Designing a nanobody against a divalent cation tolerance protein

The target is a divalent cation tolerance protein from Streptomycetaceae, or possibly one domain of it: MSDEARILTVLTTTDDEAKARELAAGAIRQRVAACAQISAPVTSVYRWEGEVQSDPEWQVLFKTGEARYDDLEAYIRQAHDYDVPEIIATRVVRGGADYLAWVVEETSAPGT

The starting binder is a nanobody: EVQLVESGGGLVQAGGSLRLSCVASGITISDNLMAWYRQPPGNERDWVATILNDNPNYADSVKGRFTVSRDNAKNTLYLQMNSLEPEDTATYYCWDTYNRIWGQGTLVTVSS

Here is the predicted structure of the unmutated complex.
């Protein structure tokens, strides 16, 4: 498989469904992601100040070109209400060619 | 012609201040995620600040010293840099995330 048009999935989380919707819609509007999927609520389990916490959150999964990662991260940091938001990327190693091409097209400059 | 043109860079003593401008032509930047980046000599381009809907965000290294703003009537993005330090020496670039356009850059040199 060629590495030329590398695609990432990028994950963030929030404790507010309305914020999840805002994060998703804004990323598409700014063309820093081609699409975003918002999960049903998940349970986040983690340690904080010596105590194990268990809280509901919503995941937002973005699809974007690797070349746009820095722009997407900047958008998420701008729009997110956490001081240190979860932002992690996973490389897509294979995918349907038409779909991957669409991701690249939707994250390109307008009018191109 | 579509472009971003930075100005206001120069040589300044440590502790001093500069105000950078980025004038957009051929596009309207008021609804776009706009950013400032900087490239120190011999280094990679680093994120400095973003602004979306008059809500700014800053890199930790510049918080409290730099202020990003824009004047939509003048189609201009600003960066007010106060309490400058030698490590702020860099070429500063304006970025329009939506249109994927860089400015040409303006050099800031901070001497001891």
């Amino acid at each position: 498989m060629s590495d030329e048009a590398r695609i990432l999935t990028v994950l963030t989380t929030t404790d507010d469904e309305a914020k999840a919707r805002e994060l998703a819609a804004g990323a598409i509007r700014q063309r820093v992601a081609a699409c975003a999927q918002i999960s049903a609520p998940v349970t986040s389990v983690y340690r904080w100040e010596g105590e194990v916490q268990s809280d509901p959150e919503w995941q937002v999964l973005f699809k974007t070109g690797e070349a746009r990662y820095d722009d997407l991260e900047a958008y998420i940091r701008q729009a997110h209400d956490y001081d240190v938001p979860e932002i992690i990327a996973t490389r897509v190693v294979r995918g349907g060619a038409d779909y991957l091409a669409w991701v690249v097209e939707e994250t390109s400059a307008p009018g191109t | 012609e579509v472009q971003l043109v930075e100005s206001g860079g120069g040589l300044v003593q440590a502790g001093g201040s500069l105000r950078l401008s980025c004038v957009a032509s051929g596009i309207t930047i008021s609804d776009n995620l706009m950013a400032w980046y900087r490239q120190p000599p011999g280094n990679e381009r680093d994120w400095v600040a973003t602004i979306l809907n008059d809500n700014p965000n800053y890199a930790d290294s510049v918080k409290g010293r730099f202020t990003v703003s824009r004047d939509n009537a003048k189609n201009t993005l600003y960066l007010q840099m106060n309490s400058l330090e030698p490590e702020d020496t860099a070429t500063y670039y304006c970025w329009d995330t939506y249109n994927r356009i860089w400015g040409q850059g303006t050099l800031v040199t901070v001497s001891s």

The site is mostly helical, including target residues R29, Q30, R68, D71, A74, Y75 and Q78, with R31, A109 and P110 in nearby loops. The nanobody meets it with its binding loops, CDR1, CDR2 and CDR3, and is numbered sequentially rather than by an antibody scheme. Every structure and binding effect here is computed, not measured. Each candidate makes one swap in the parent, the best design so far.

Problem: What follows from swapping N to Q at position 32, in the binder's CDR1?

Solution: Predicted binding is weaker. N32 only grazes the target's Q30, and the longer amide yields no reliable pose. So faint a contact does not explain the loss.

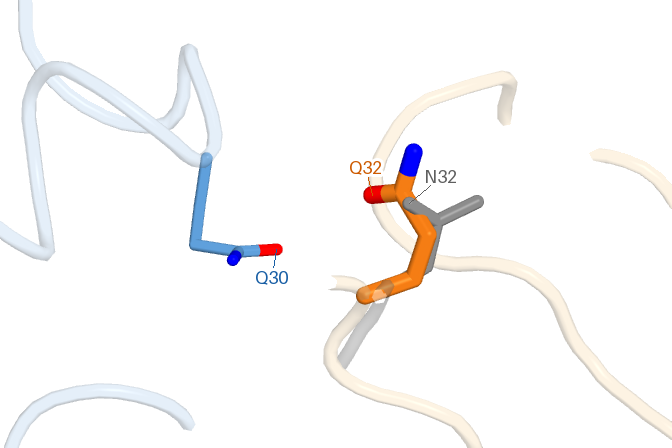
N to Q at position 32 beside target Q30, with the old side chain gray, the new one orange and target residues blue. Dashes in these pictures mark polar contacts in a single prediction; some don't hold up in repeat predictions, and the text doesn't count them.

Problem: How does T to E at position 97, in CDR3, fare?

Solution: It is predicted to be very harmful. T97 packs against the target's D71 and makes a backbone hydrogen bond to its R68. The candidate cannot be placed with confidence, perhaps because glutamate brings extra length and a negative charge next to D71.

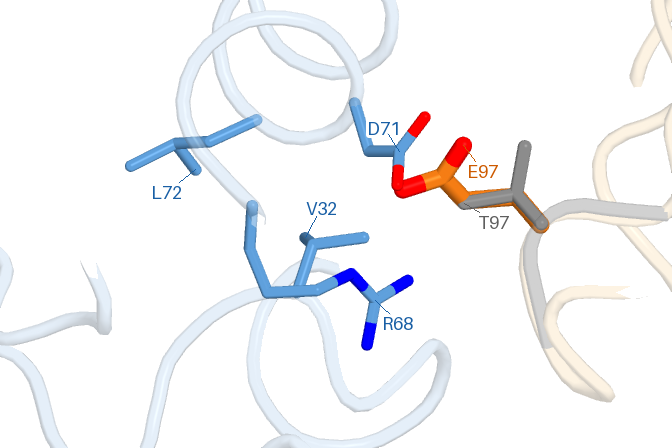
T to E at position 97, laid onto the parent's pose, with target V32, R68, D71 and L72.

Problem: What does L to R at position 33, in CDR1, do?

Solution: Predicted binding is greatly reduced. L33 rests against target Q30, Y75 and Q78, with a backbone hydrogen bond to Q30. Arginine leaves the pose uncertain; burying a charge among these neutral residues is probably costly.

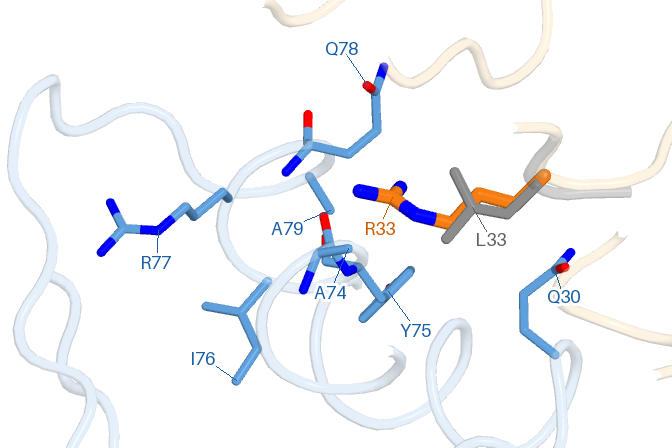
L to R at position 33, laid onto the parent's pose, with target Q30, A74, Y75 and Q78 among its neighbors.

Problem: What about T to F at position 97?

Solution: The candidate is predicted to bind worse. No dependable pose replaces threonine's contacts with target R68 and D71. Since a neutral ring and an acid both do poorly, space may be limited here.

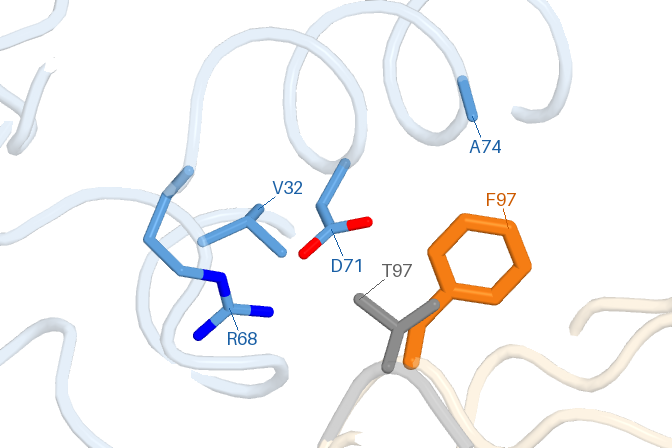
T to F at position 97, with target V32, R68, D71 and A74.

Problem: How does L to M at position 33 compare?

Solution: Predicted binding is stronger, and this candidate becomes the parent. Methionine keeps the backbone bond to target Q30 and the packing on Y75 and Q78, while trading packing on Q30 for A74. Flexible and, unlike arginine, uncharged, it plausibly follows the helix surface better than branched leucine.

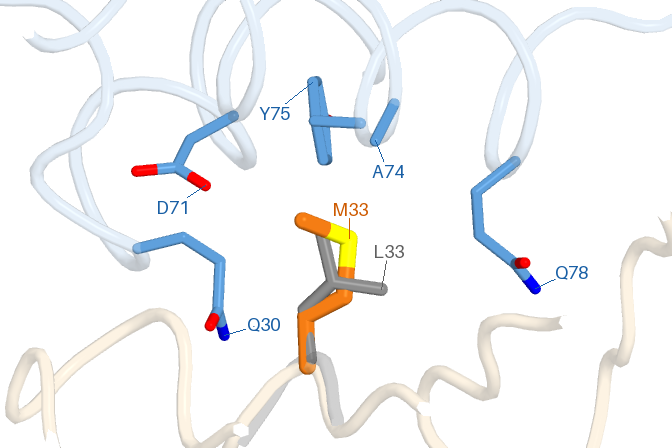
L to M at position 33, with target Q30, D71, A74, Y75 and Q78.

Problem: With M33 in place, what does N to Q at position 32 do?

Solution: Predicted binding is reduced again. Asparagine's light touch on target Q30 gives way to an uncertain pose, so the new neighbor does not rescue this swap.

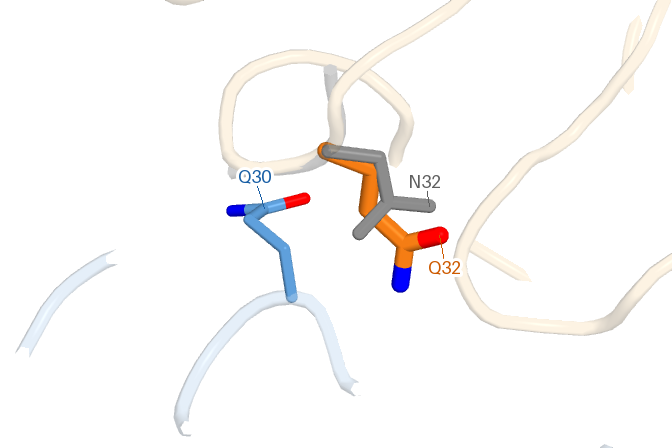
N to Q at position 32, near target Q30.

Problem: What comes of N to Y at position 55, in CDR2?

Solution: The candidate is predicted to bind far worse. N55 makes a backbone hydrogen bond to target Q78, whereas the tyrosine version has no trustworthy placement. A bulky ring may disturb how the loop sits.

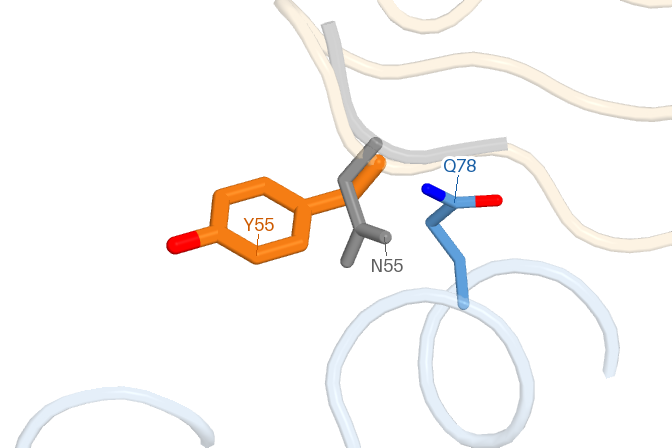
N to Y at position 55, laid onto the parent's pose, with target Q78.

Problem: How does the binder take N to T at position 32?

Solution: Predicted binding is much weaker, and the pose is unresolved. N32 hardly meets target Q30, yet both a longer and a branched replacement do harm. Asparagine may help shape CDR1, though the contacts cannot show that.

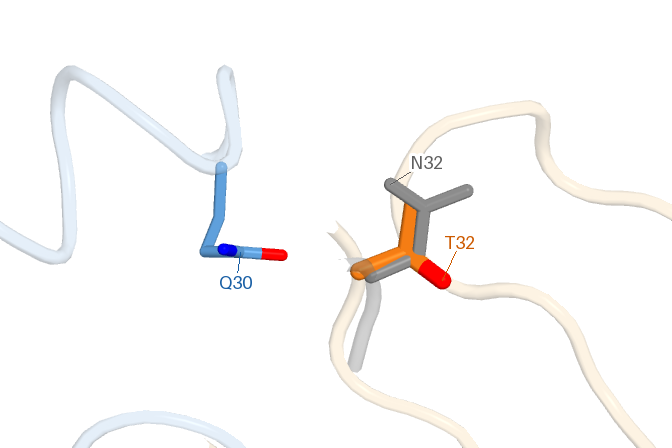
N to T at position 32, near target Q30.

Problem: What is the effect of Y to F at position 98, in CDR3?

Solution: Predicted binding is essentially unchanged, so the parent stays. Both rings lie against target Q30, R31 and P110, and phenylalanine also meets R29. Tyrosine's hydroxyl appears dispensable.

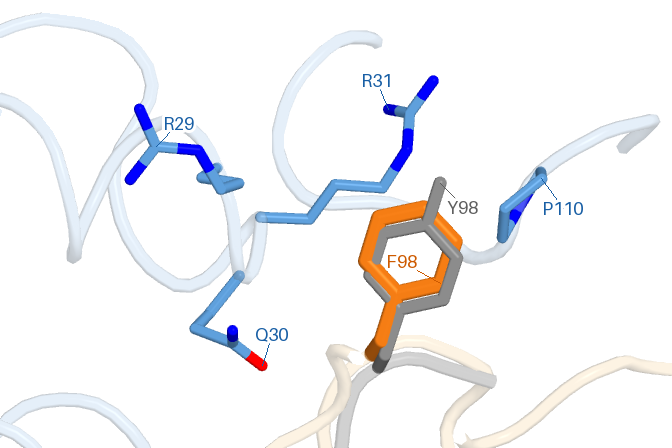
Y to F at position 98, with target R29, Q30, R31 and P110.

Problem: What happens with N to W at position 99, in CDR3?

Solution: The swap is predicted to be helpful and joins M33 in the parent. Asparagine only brushes target A109 and P110, while tryptophan packs against P110. A broad aromatic face is a natural partner for a proline ring, which may explain the gain.

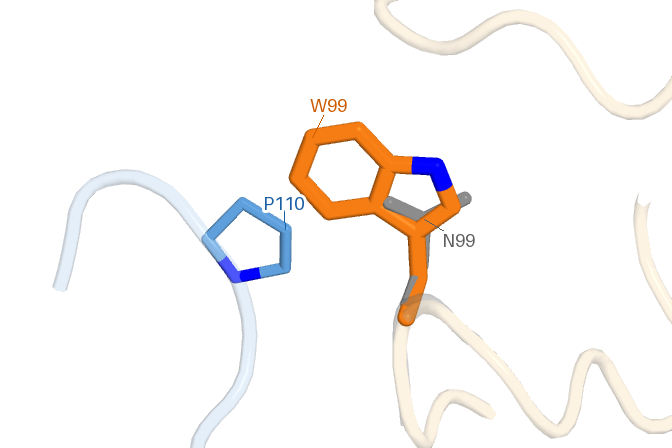
N to W at position 99, with target P110.

Problem: How does N to F at position 57, in CDR2, turn out?

Solution: Predicted binding is sharply reduced. In the parent, N57 both touches and hydrogen-bonds to target Q78. Phenylalanine has no polar group for such a bond, a possible reason why no convincing pose emerges.

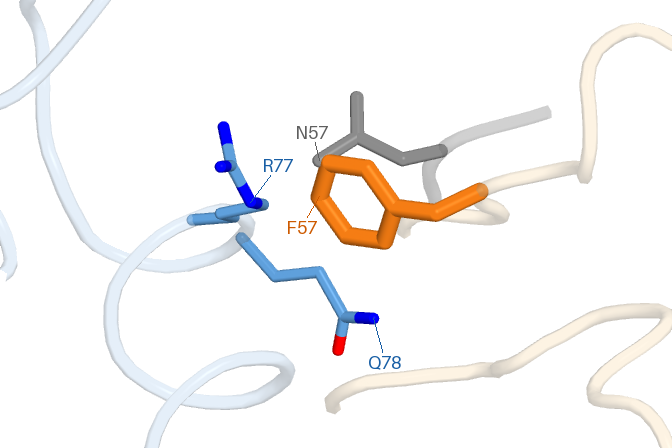
N to F at position 57, with target R77 and Q78.

Problem: What results from Y to P at position 98?

Solution: Predicted binding is improved, and the parent now carries M33, P98 and W99. Tyrosine in the previous parent meets target R29, Q30, R31 and P110; proline keeps only Q30 and R31, while binder M33 gains packing on Q30. Proline restricts the backbone, so it may hold CDR3 in a favorable shape.

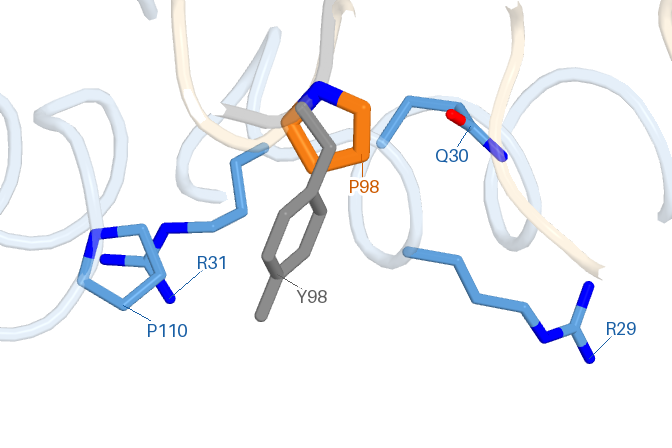
Y to P at position 98, with target R29, Q30, R31 and P110.

Problem: What does N to W at position 55 bring?

Solution: Much weaker predicted binding. The backbone bond to target Q78 survives, but binder M33 and N57 both lose their packing on that residue. As with tyrosine, a large ring here seems to unsettle the fit.

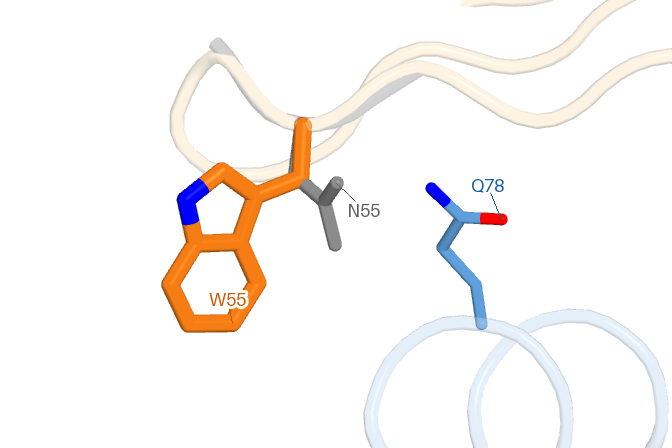
N to W at position 55, with target Q78.

Problem: What changes with T to S at position 50, in CDR2?

Solution: The swap is predicted to be harmless but no real gain, and is not kept. Threonine packs against target Q78, whereas serine hydrogen-bonds to it. Binder N57 meanwhile loses its own bond and packing there, so the changes may cancel.

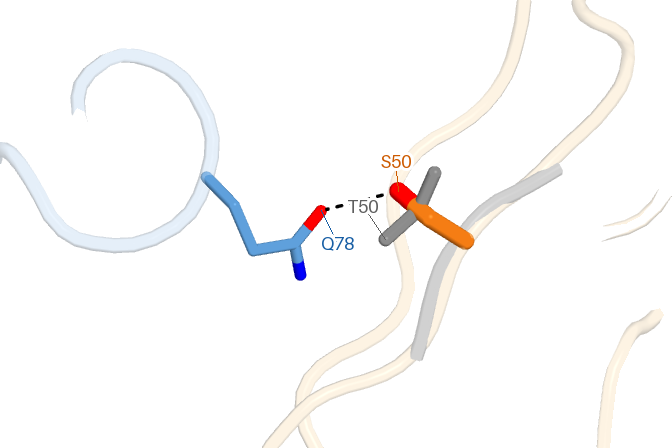
T to S at position 50, with target Q78.

Problem: How does W to S at position 99 perform?

Solution: It is predicted to bind worse. Serine still meets target P110. Elsewhere, binder T50 trades packing on target Q78 for a hydrogen bond, W95 bonds to target D71, and T97 packs against D71, but M33 loses packing on target Q30 and Q78. The new contacts apparently cannot offset the lost packing and the smaller side chain.

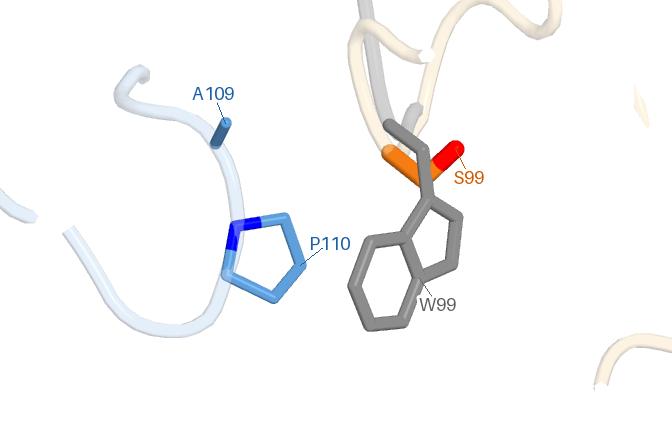
W to S at position 99, with target A109 and P110.

Problem: With P98 present, what does N to F at position 57 do?

Solution: Predicted binding is again far weaker. This time phenylalanine is seen packing against target Q78, but asparagine's hydrogen bond is gone. Nonpolar contact alone seems a poor substitute.

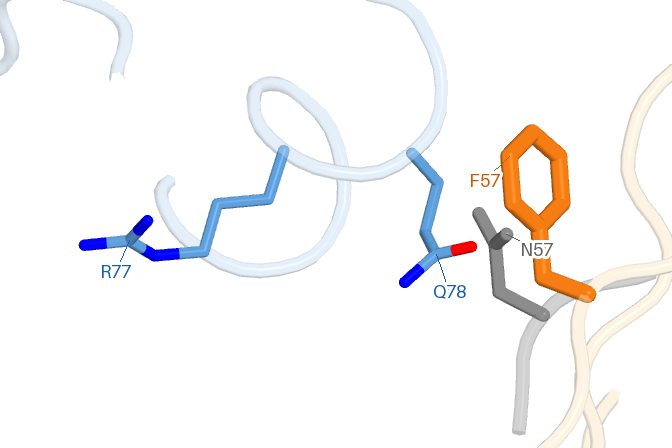
N to F at position 57, beside target R77 and Q78.

Problem: What is the result of W to V at position 99?

Solution: The swap is predicted to be harmful, and the parent stands. Valine merely skims target A109 and P110, where tryptophan packs against the proline. Being hydrophobic is apparently not enough without the reach of a large side chain.

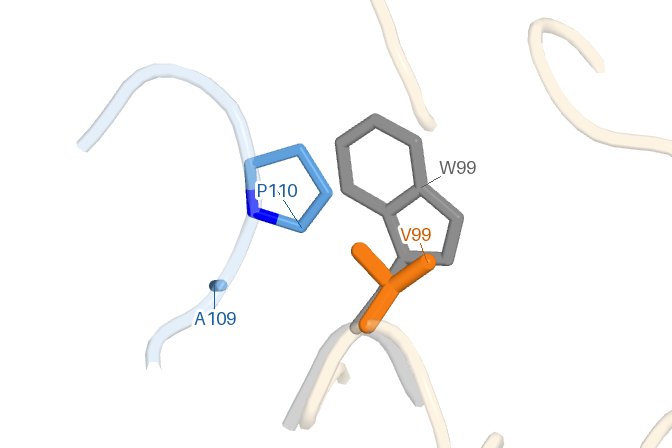
W to V at position 99, with target A109 and P110.

The best design overall combines L to M at position 33, Y to P at position 98 and N to W at position 99: EVQLVESGGGLVQAGGSLRLSCVASGITISDNMMAWYRQPPGNERDWVATILNDNPNYADSVKGRFTVSRDNAKNTLYLQMNSLEPEDTATYYCWDTPWRIWGQGTLVTVSS

It is predicted to bind far better than the start, though its modelled interface is only moderately confident.

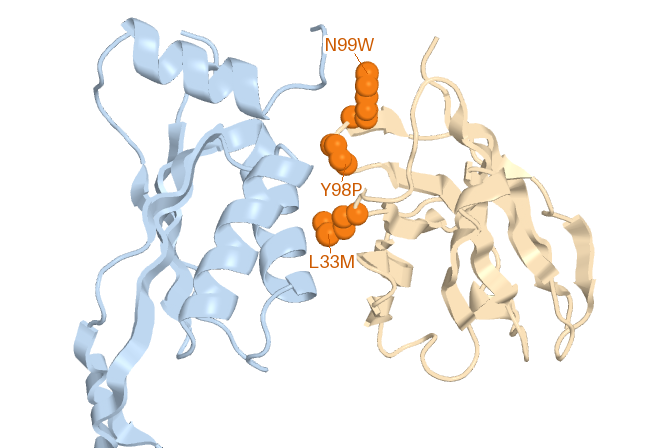
The whole final complex, with the target pale blue, the binder pale orange and side chains that differ from the start as orange spheres.

For this target, the predictions favor a binder that gathers around its Q30, Y75 and Q78. Binder position 33 does best with flexible, uncharged methionine, which spans those residues and A74, while L52 adds packing on Y75 and Q78. Around target Q78, CDR2 favors modest polar side chains: threonine or serine at 50, and asparagine at 55 and 57. Backbone hydrogen bonds run from binder D31 and M33 to target Q30, and from binder T97 to target R68.

In CDR3, the predictions favor compact threonine at 97, proline at 98 against target Q30 and R31, and broad tryptophan at 99 against target P110. Binder R100 packs against target R68 despite their like charges, but no candidate tests it. The swaps to avoid, on these predictions, are arginine at 33, glutamate or phenylalanine at 97, aromatic rings at 55 or 57, small side chains at 99, and glutamine or threonine in place of N32, however little that residue touches the target.